# Mutating an antibody Fv against a bacterial UPF0033 domain

The target, a bacterial UPF0033 domain-containing protein: MAETVDARGLSCPQPVINAHKKMKETGSGTFEVLVDTATSRDNVTRMATREGWNAEVREEGEDILLVLKK

The starting Fv: VH: EVQLQQSGAELARPGASVKLSCKASGYDFTSSYMQWVKQRPGQGLEWIGAIRADSGITRYIQNFKGKATLTADKSSSTAYMQLSSLASEDSAVYYCARMRRITGEPHEDYWGQGTSVTVSS VL: DIVMTQSPASLSMAIGEKVTIRCITSTDISNNLNWYQQKPGEPPKLLISEASKLQPGVPSRFSSSGYGTDFVFTIENMLSEDVADYYCLQDYDIPRTFGGGTKLEIK

In silico complex, binder last:
């Protein structure tokens, strides 16, 4: 069961900060980030790739789920 | 079939408030955003804000913070917009809309018929 | 906020002519641009999403292209039923923002 960082409703740069914090806490493995704008999707994905994590994007209704894996 | 039914026309005095409603049917209202758009007579479209009923998340464009308040009632599948401290520039048609972007697919885009608000002294 | 600069503000075209409307954005929005048509007394109708994807039931004479900051909407072979106001809308970020609109008339 993967942990989820809920960053919906948050303004830039908070979604990236929260996702990055979880990456540092976890180190490796799988966790998820929920966002609600294309900007947040792109920014979190870009940061994740830079940090060596793979990012899979899934549409979940009105939400965008990012599955981050290292 | 998706339908968005908006409340009837409003006539108000300056300084008053009005509360507009938008009743949704044909989709899962609770887990969806409802968006609101303003159009003054002969003018373009202005995005006001959006609300998601299940989480209570609201988003507003800066010009409408303090002017518009978005709420939702899950049990009646109804979204509301209250406009406060009405002035002549608030005279407009107000739309509710479901504007759901879907990456790689046709978007789900449905609009109410609009509610006219007229502010006169 | 992302500023949408739409041009021209008004346009008169003869039946059968090609209509061209542009939308320039203040920042890169990739393909997150939509085109709406609005006829008098009606709510807006979405014609095109993701810069180039026609919505179901929209005639193929409507098209659009673009990426990043520069987008073009085209009507091939204008018909009388195409008389309307047209708007671009970005849905890349919140707040969503509309272009200023283009009033299309028969010459």
């Amino acid at each position: 069961m993967a942990e989820t960082v809920d960053a919906r409703g948050l303004s830039c740069p908070q979604p990236v900060i929260n996702a990055h914090k979880k990456m540092k806490e976890t180190g490796s493995g799988t966790f998820e980030v929920l966002v609600d704008t294309a900007t947040s999707r792109d920014n979190v994905t870009r940061m994740a790739t830079r940090e060596g994590w793979n990012a899979e994007v899934r549409e979940e209704g009105e939400d965008i789920l990012l599955v981050l894996k290292k | 079939e998706v339908q968005l039914q908006q409340s009837g026309a409003e006539l108000a005095r300056p300084g008053a408030s009005v509360k507009l409603s938008c009743k949704a049917s044909g989709y899962d209202f609770t887990s969806s955003y409802m968006q609101w758009v303003k159009q003054r007579p002969g003018q373009g479209l202005e995005w006001i804000g959006a609300i998601r009923a299940d989480s209570g998340i609201t988003r507003y464009i800066q010009n409408f913070k303090g002017k518009a308040t978005l709420t939702a009632d899950k049990s009646s599948s109804t979204a509301y917009m209250q406009l406060s401290s009405l002035a002549s520039e608030d005279s407009a048609v107000y739309y509710c809309a479901r504007m759901r972007r879907i990456t790689g697919e046709p978007h789900e885009d449905y609009w109410g018929q609009g509610t006219s608000v007229t502010v006169s002294s | 906020d992302i500023v949408m600069t739409q041009s021209p503000a008004s346009l008169s075209m003869a039946i059968g002519e090609k209509v061209t409307i542009r939308c320039i954005t203040s920042t890169d929005i990739s393909n997150n641009l939509n085109w709406y048509q609005q006829k008098p007394g009606e709510p807006p109708k979405l014609l095109i999403s993701e810069a180039s994807k026609l919505q179901p039931g929209v005639p193929s004479r409507f098209s659009s292209s673009g990426y990043g900051t520069d987008f073009v909407f085209t009507i091939e072979n204008m018909l009388s039923e195409d008389v309307a106001d047209y708007y671009c809308l970005q849905d890349y970020d919140i707040p969503r923002t509309f272009g200023g609109g283009t009033k299309l008339e028969i010459k």

The site spans a helix (Ala38, Thr39, Arg41, Asp42), strand residues Glu59 and Asp63, and loops carrying Arg8 to Ser11, Asp36, Thr37, Gly61 and Glu62. Antibody residues are marked HC (heavy chain) or LC (light chain) and numbered sequentially along each chain; unmarked residues are the target's.

All structures and outcomes are computed, and none is confirmed by experiment. Each variant is built on and compared with the template, the best design so far.

## HC S31N

Q: What does HC S31N do in CDR-H1?

A: It ranks about the same, so the template stays. HC Ser31 only grazes Glu62, and asparagine finds no lasting partner.

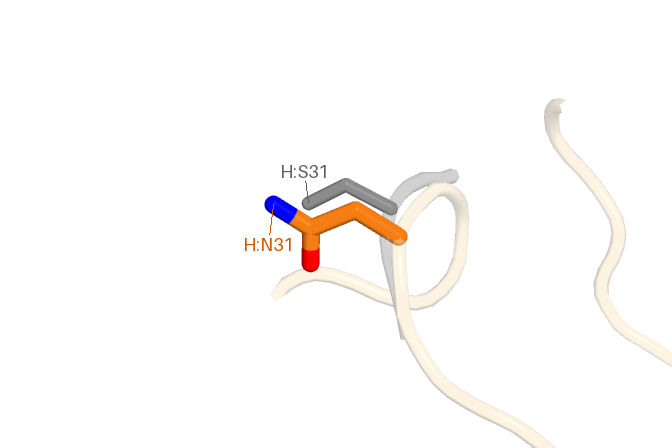
HC S31N has no target residue close enough to draw; close-ups show old side chains gray, new ones orange and target residues blue. Throughout, dashed lines are the polar contacts of just the one model drawn; the discussion ignores those that don't recur across predictions.

## HC T30A and H107P

Q: How do HC T30A and H107P fare together?

A: The variant outperforms in silico and becomes the template. Neither position holds a steady target contact before or after. An unfavorable approach between positively charged HC Arg101 and Arg41 disappears, so the benefit may be indirect, perhaps through loop shape.

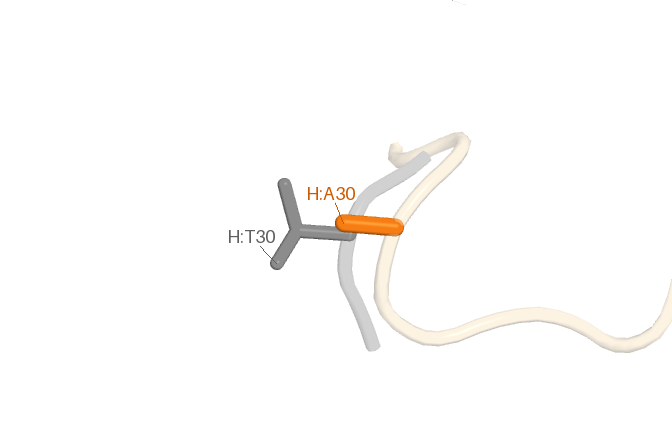
HC T30A is shown, with no target residue close enough to draw.

## HC S55L

Q: What about HC S55L in CDR-H2?

A: It is predicted to stabilize the complex and is carried forward. The serine has no steady contact, whereas leucine packs against Arg8, whose long hydrocarbon stem plausibly suits it. Meanwhile HC Arg59 trades its Gly9 contact and Asp36 salt bridge for a hydrogen bond to Ser11.

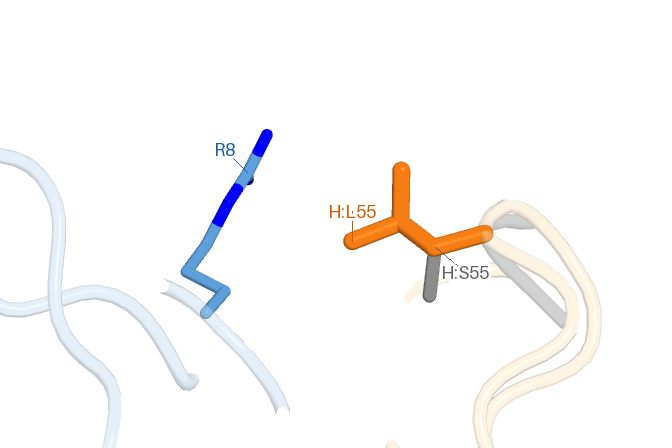
HC S55L is shown with target Arg8.

## HC Y33W and LC D93N

Q: What follows from HC Y33W with LC D93N?

A: The variant ranks far worse and is dropped. HC Tyr33, in CDR-H1, packs against Asp36 and Glu62, hydrogen-bonds to Asp36 and makes a backbone hydrogen bond with Glu62. Tryptophan keeps only the Glu62 packing. LC position 93 still touches Thr39, so the tyrosine is the likelier loss, even though HC Arg59 regains its salt bridge.

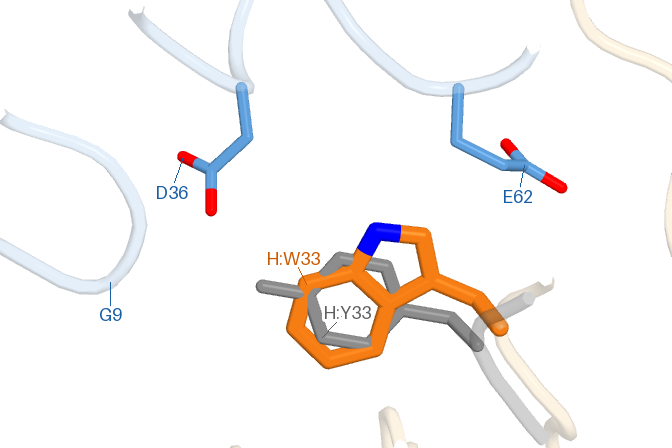
HC Y33W is shown with target Gly9, Asp36 and Glu62.

## HC Y33H and R52M

Q: How does HC Y33H do alongside HC R52M?

A: The pair is far less likely to bind, by the model, and is discarded. Histidine holds Glu62 and hydrogen-bonds to Asp63 but misses Asp36. In CDR-H2, methionine packs against Arg8 and Asp36, removing HC Arg52's repulsion with Arg8 but also its salt bridge to Asp63. The new contacts apparently cannot replace the old.

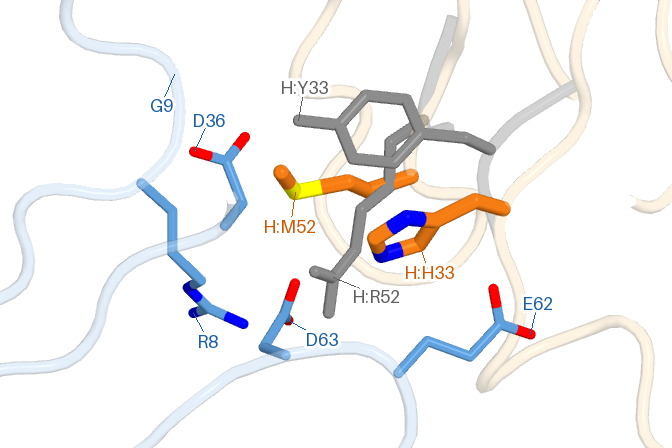
HC Y33H and R52M are shown with target Arg8, Asp36, Glu62 and Asp63.

## HC Y33H and LC Y92L

Q: And HC Y33H with LC Y92L?

A: This variant underperforms badly in silico, and the template stands. In the template, LC Tyr92 of CDR-L3 lies against the helix, bonding backbone to backbone with Ala38 and Thr39 and hydrogen-bonding to Asp42. With both tyrosines replaced, the Fv cannot be placed reliably, so its new contacts are unknown.

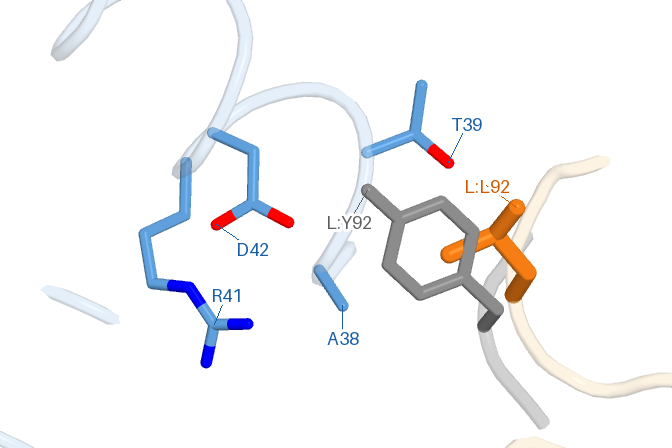
LC Y92L is shown with target Ala38, Thr39, Arg41 and Asp42.

## HC R59W and LC I94Y

Q: What comes of HC R59W with LC I94Y?

A: The variant is expected to be a stronger binder and becomes the template. In CDR-H2, tryptophan gives up the Ser11 hydrogen bond and packs against Gly9 and Leu10. In CDR-L3, tyrosine rests on Thr37, which isoleucine only brushes. Broad rings plausibly cover these uncharged loop residues better, though either mutation could supply the gain.

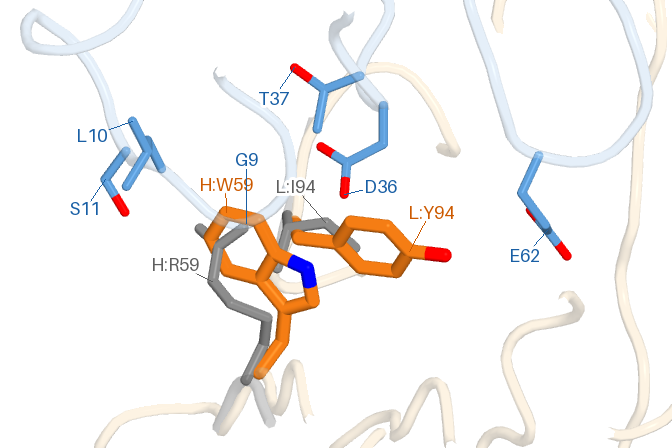
HC R59W and LC I94Y are shown with target Gly9, Leu10, Ser11 and Thr37.

## HC R52L and I57F

Q: How does CDR-H2 take HC R52L with I57F?

A: The pair ranks far worse and is not kept. No dependable pose emerges. Leucine cannot form the Asp63 salt bridge, and phenylalanine might crowd the spot where HC Ile57 meets Arg8 and Gly9, but both explanations are conjecture.

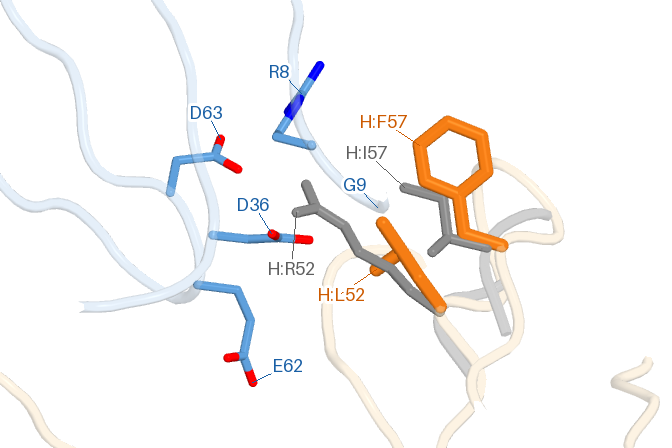
HC R52L and I57F are laid onto the template's pose, with target Arg8, Gly9 and Asp63.

## HC Y33H and T103L

Q: What happens when HC Y33H joins HC T103L?

A: They are predicted to destabilize the complex, so the template stays. Histidine again keeps Glu62 and loses Asp36. In CDR-H3, HC Thr103 hydrogen-bonds to Glu59 through both side chain and backbone, whereas leucine hardly reaches it. Either polar loss could matter.

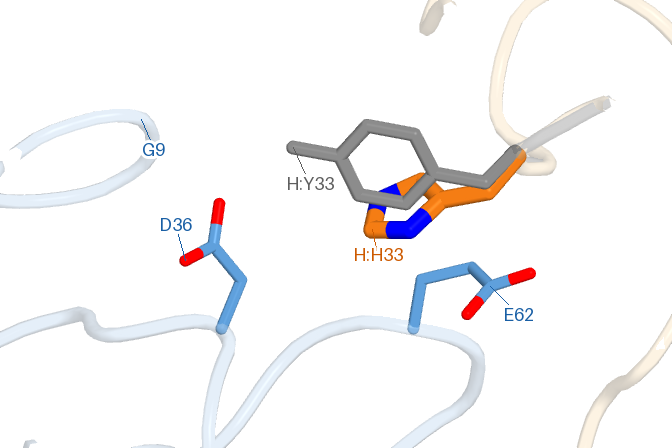
HC Y33H is shown with target Gly9, Asp36 and Glu62.

## LC Y92F

Q: What is the effect of LC Y92F alone?

A: It is expected to be a weaker binder and is set aside. Phenylalanine preserves the backbone bonds and packing with Ala38 and Thr39 but loses all contact with Asp42. Since only a hydroxyl is removed, its hydrogen bond to that carboxylate very likely matters.

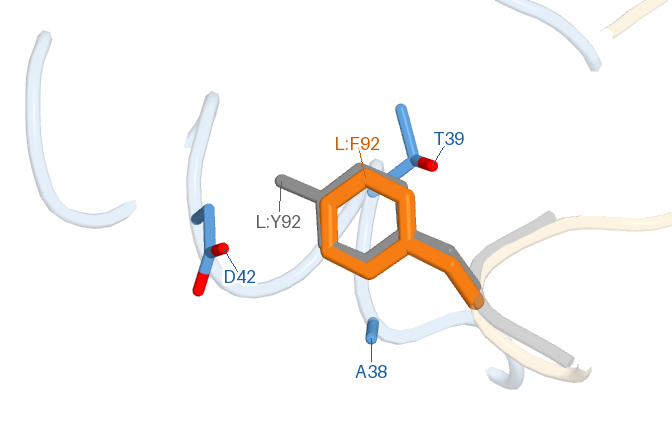
LC Y92F is shown with target Ala38, Thr39 and Asp42.

## HC R100Y and LC D93L

Q: Where does HC R100Y with LC D93L land?

A: It ranks far below the template and is dropped. HC Arg100, in CDR-H3, packs against Gly61, while tyrosine there makes no stable contact, and HC Tyr33 stops packing against Asp36. The LC leucine still meets Thr39. Removing positive charge beside an acidic stretch may hurt, but the mutations are not separated.

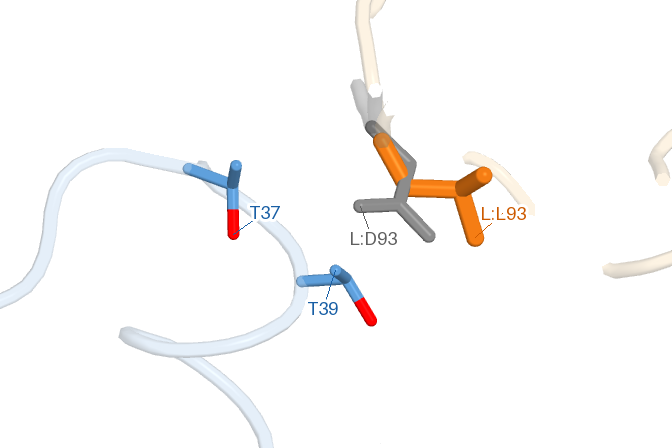
LC D93L is shown with target Thr37 and Thr39.

## HC S32T and T103Q

Q: What do HC S32T and T103Q change?

A: The variant performs about equally in silico, leaving the template in place. HC position 32 skims Glu62 either way. Glutamine keeps the backbone hydrogen bond to Glu59 without the side-chain one, suggesting that the latter is dispensable.

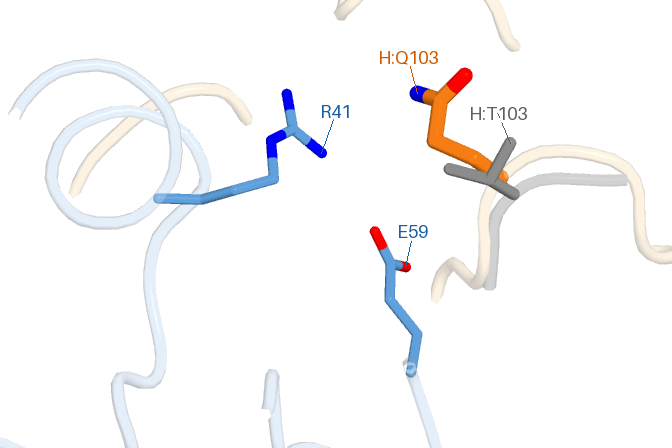
HC T103Q is shown with target Arg41 and Glu59.

## LC N32F

Q: How does LC N32F fare in CDR-L1?

A: It is about as likely to bind, by the model, and is not adopted. Asparagine lightly touches Ala38 and Arg41, while phenylalanine packs against Ala38. Added packing at this edge evidently earns little.

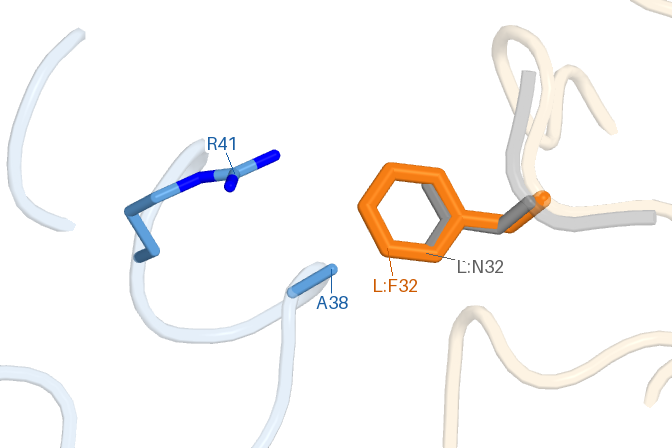
LC N32F is shown with target Ala38 and Arg41.

## HC R52H and I102M

Q: What about HC R52H with I102M?

A: The pair is predicted to destabilize the complex greatly and is discarded. Shorter and mostly neutral, histidine loses the Asp63 salt bridge, and HC Tyr33, HC Leu55 and HC Ile57 each shed packing. HC position 102 only grazes Glu59 and Gly61 either way, so suspicion falls on losing the arginine.

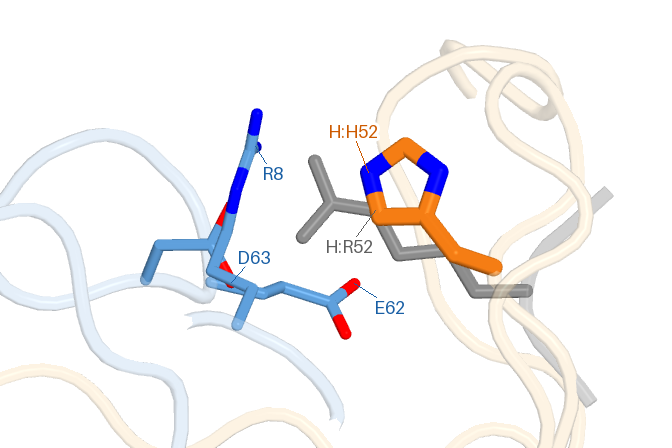
HC R52H is shown with target Arg8, Glu62 and Asp63.

## HC I102V

Q: What does HC I102V do in CDR-H3?

A: Its rank is essentially unchanged, as is the template. Valine packs against Gly61 where isoleucine merely brushes it, apparently too small a difference to count.

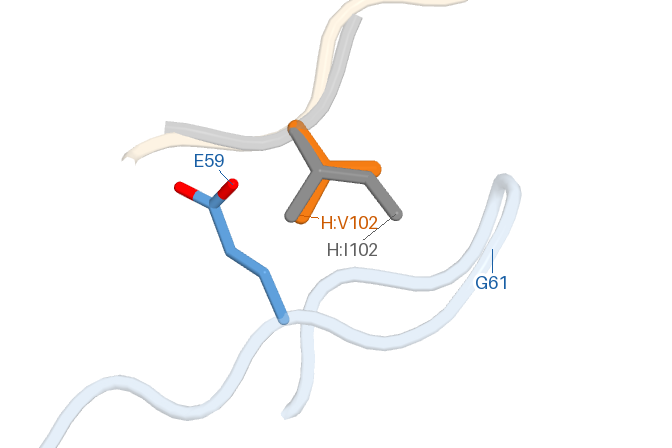
HC I102V is shown with target Glu59 and Gly61.

## HC Y33R and L55I

Q: How do HC Y33R and L55I perform?

A: This is expected to be a much weaker binder and is not kept. Arginine gains a salt bridge to Glu62 but abandons Asp36, while isoleucine preserves the Arg8 packing. Opposite charge alone seems a poor substitute for tyrosine's fit.

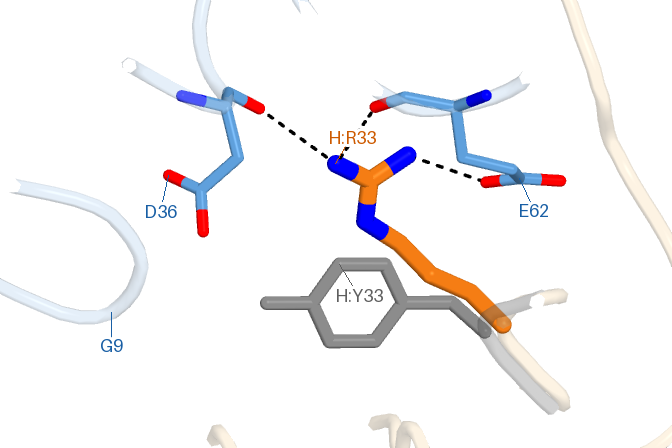
HC Y33R is shown with target Gly9, Asp36 and Glu62.

## HC I57L

Q: And HC I57L in CDR-H2?

A: It ranks level with the template, which is retained. Both isomers pack against Arg8 and Gly9, so branching seems unimportant here.

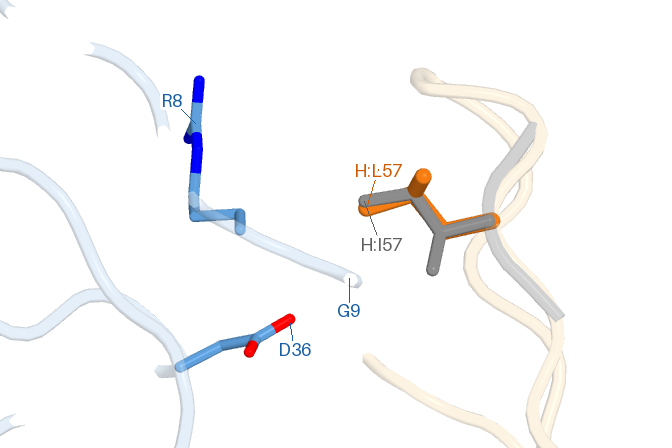
HC I57L is shown with target Arg8, Gly9 and Asp36.

## HC Y33F and R100H

Q: What results from HC Y33F with R100H?

A: The variant underperforms heavily in silico and is dropped. Phenylalanine keeps Glu62 but, lacking the hydroxyl, loses Asp36. Histidine packs against Glu62 instead of Gly61 and gives up arginine's reliable charge. Both changes may contribute.

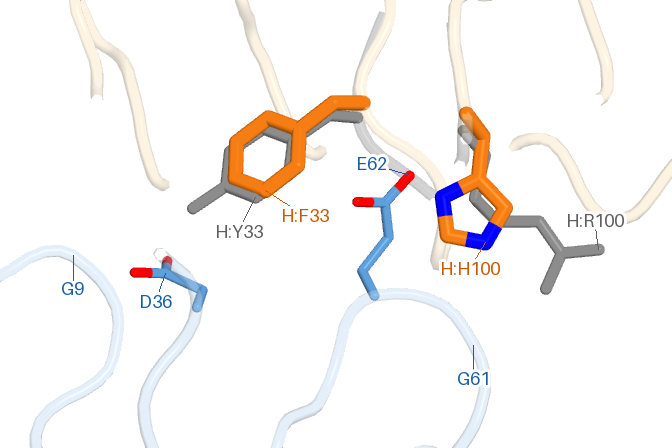
HC Y33F and R100H are shown with target Asp36, Gly61 and Glu62.

## The final design

The best design carries HC T30A, S55L, R59W and H107P with LC I94Y. It ranks far better than the start, and its interface is confidently predicted.

Its sequence: VH: EVQLQQSGAELARPGASVKLSCKASGYDFASSYMQWVKQRPGQGLEWIGAIRADLGITWYIQNFKGKATLTADKSSSTAYMQLSSLASEDSAVYYCARMRRITGEPPEDYWGQGTSVTVSS VL: DIVMTQSPASLSMAIGEKVTIRCITSTDISNNLNWYQQKPGEPPKLLISEASKLQPGVPSRFSSSGYGTDFVFTIENMLSEDVADYYCLQDYDYPRTFGGGTKLEIK

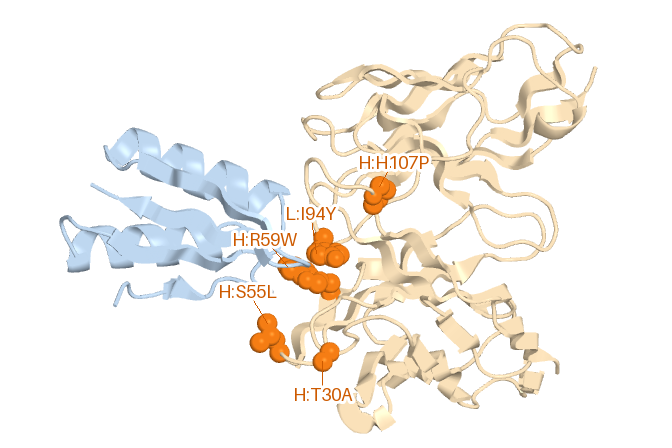
The whole final complex shows the target pale blue, the binder pale orange and side chains that differ from the start as orange spheres.

## What this target wants

The predictions favor precisely placed polar partners for the target's acidic residues: LC Tyr92 for Asp42, HC Tyr33 for Asp36 and Glu62, and HC Arg52 for Asp63, despite nearby Arg8. HC Arg100 beside Gly61 also looks worth keeping. Only the LC tyrosine is tested alone; the others are inferred from paired mutations.

Around these anchors, the predictions favor hydrophobic cover: HC Leu55 on Arg8, isoleucine or leucine at HC 57 on Arg8 and Gly9, and, as a pair, HC Trp59 on Gly9 and Leu10 with LC Tyr94 on Thr37. Threonine or glutamine at HC 103 maintains the backbone bond to Glu59.

They argue against removing the anchoring hydroxyls or arginines, even in exchange for new contacts, and offer little reward for the changes tried at HC 31, HC 32, HC 102 and LC 32.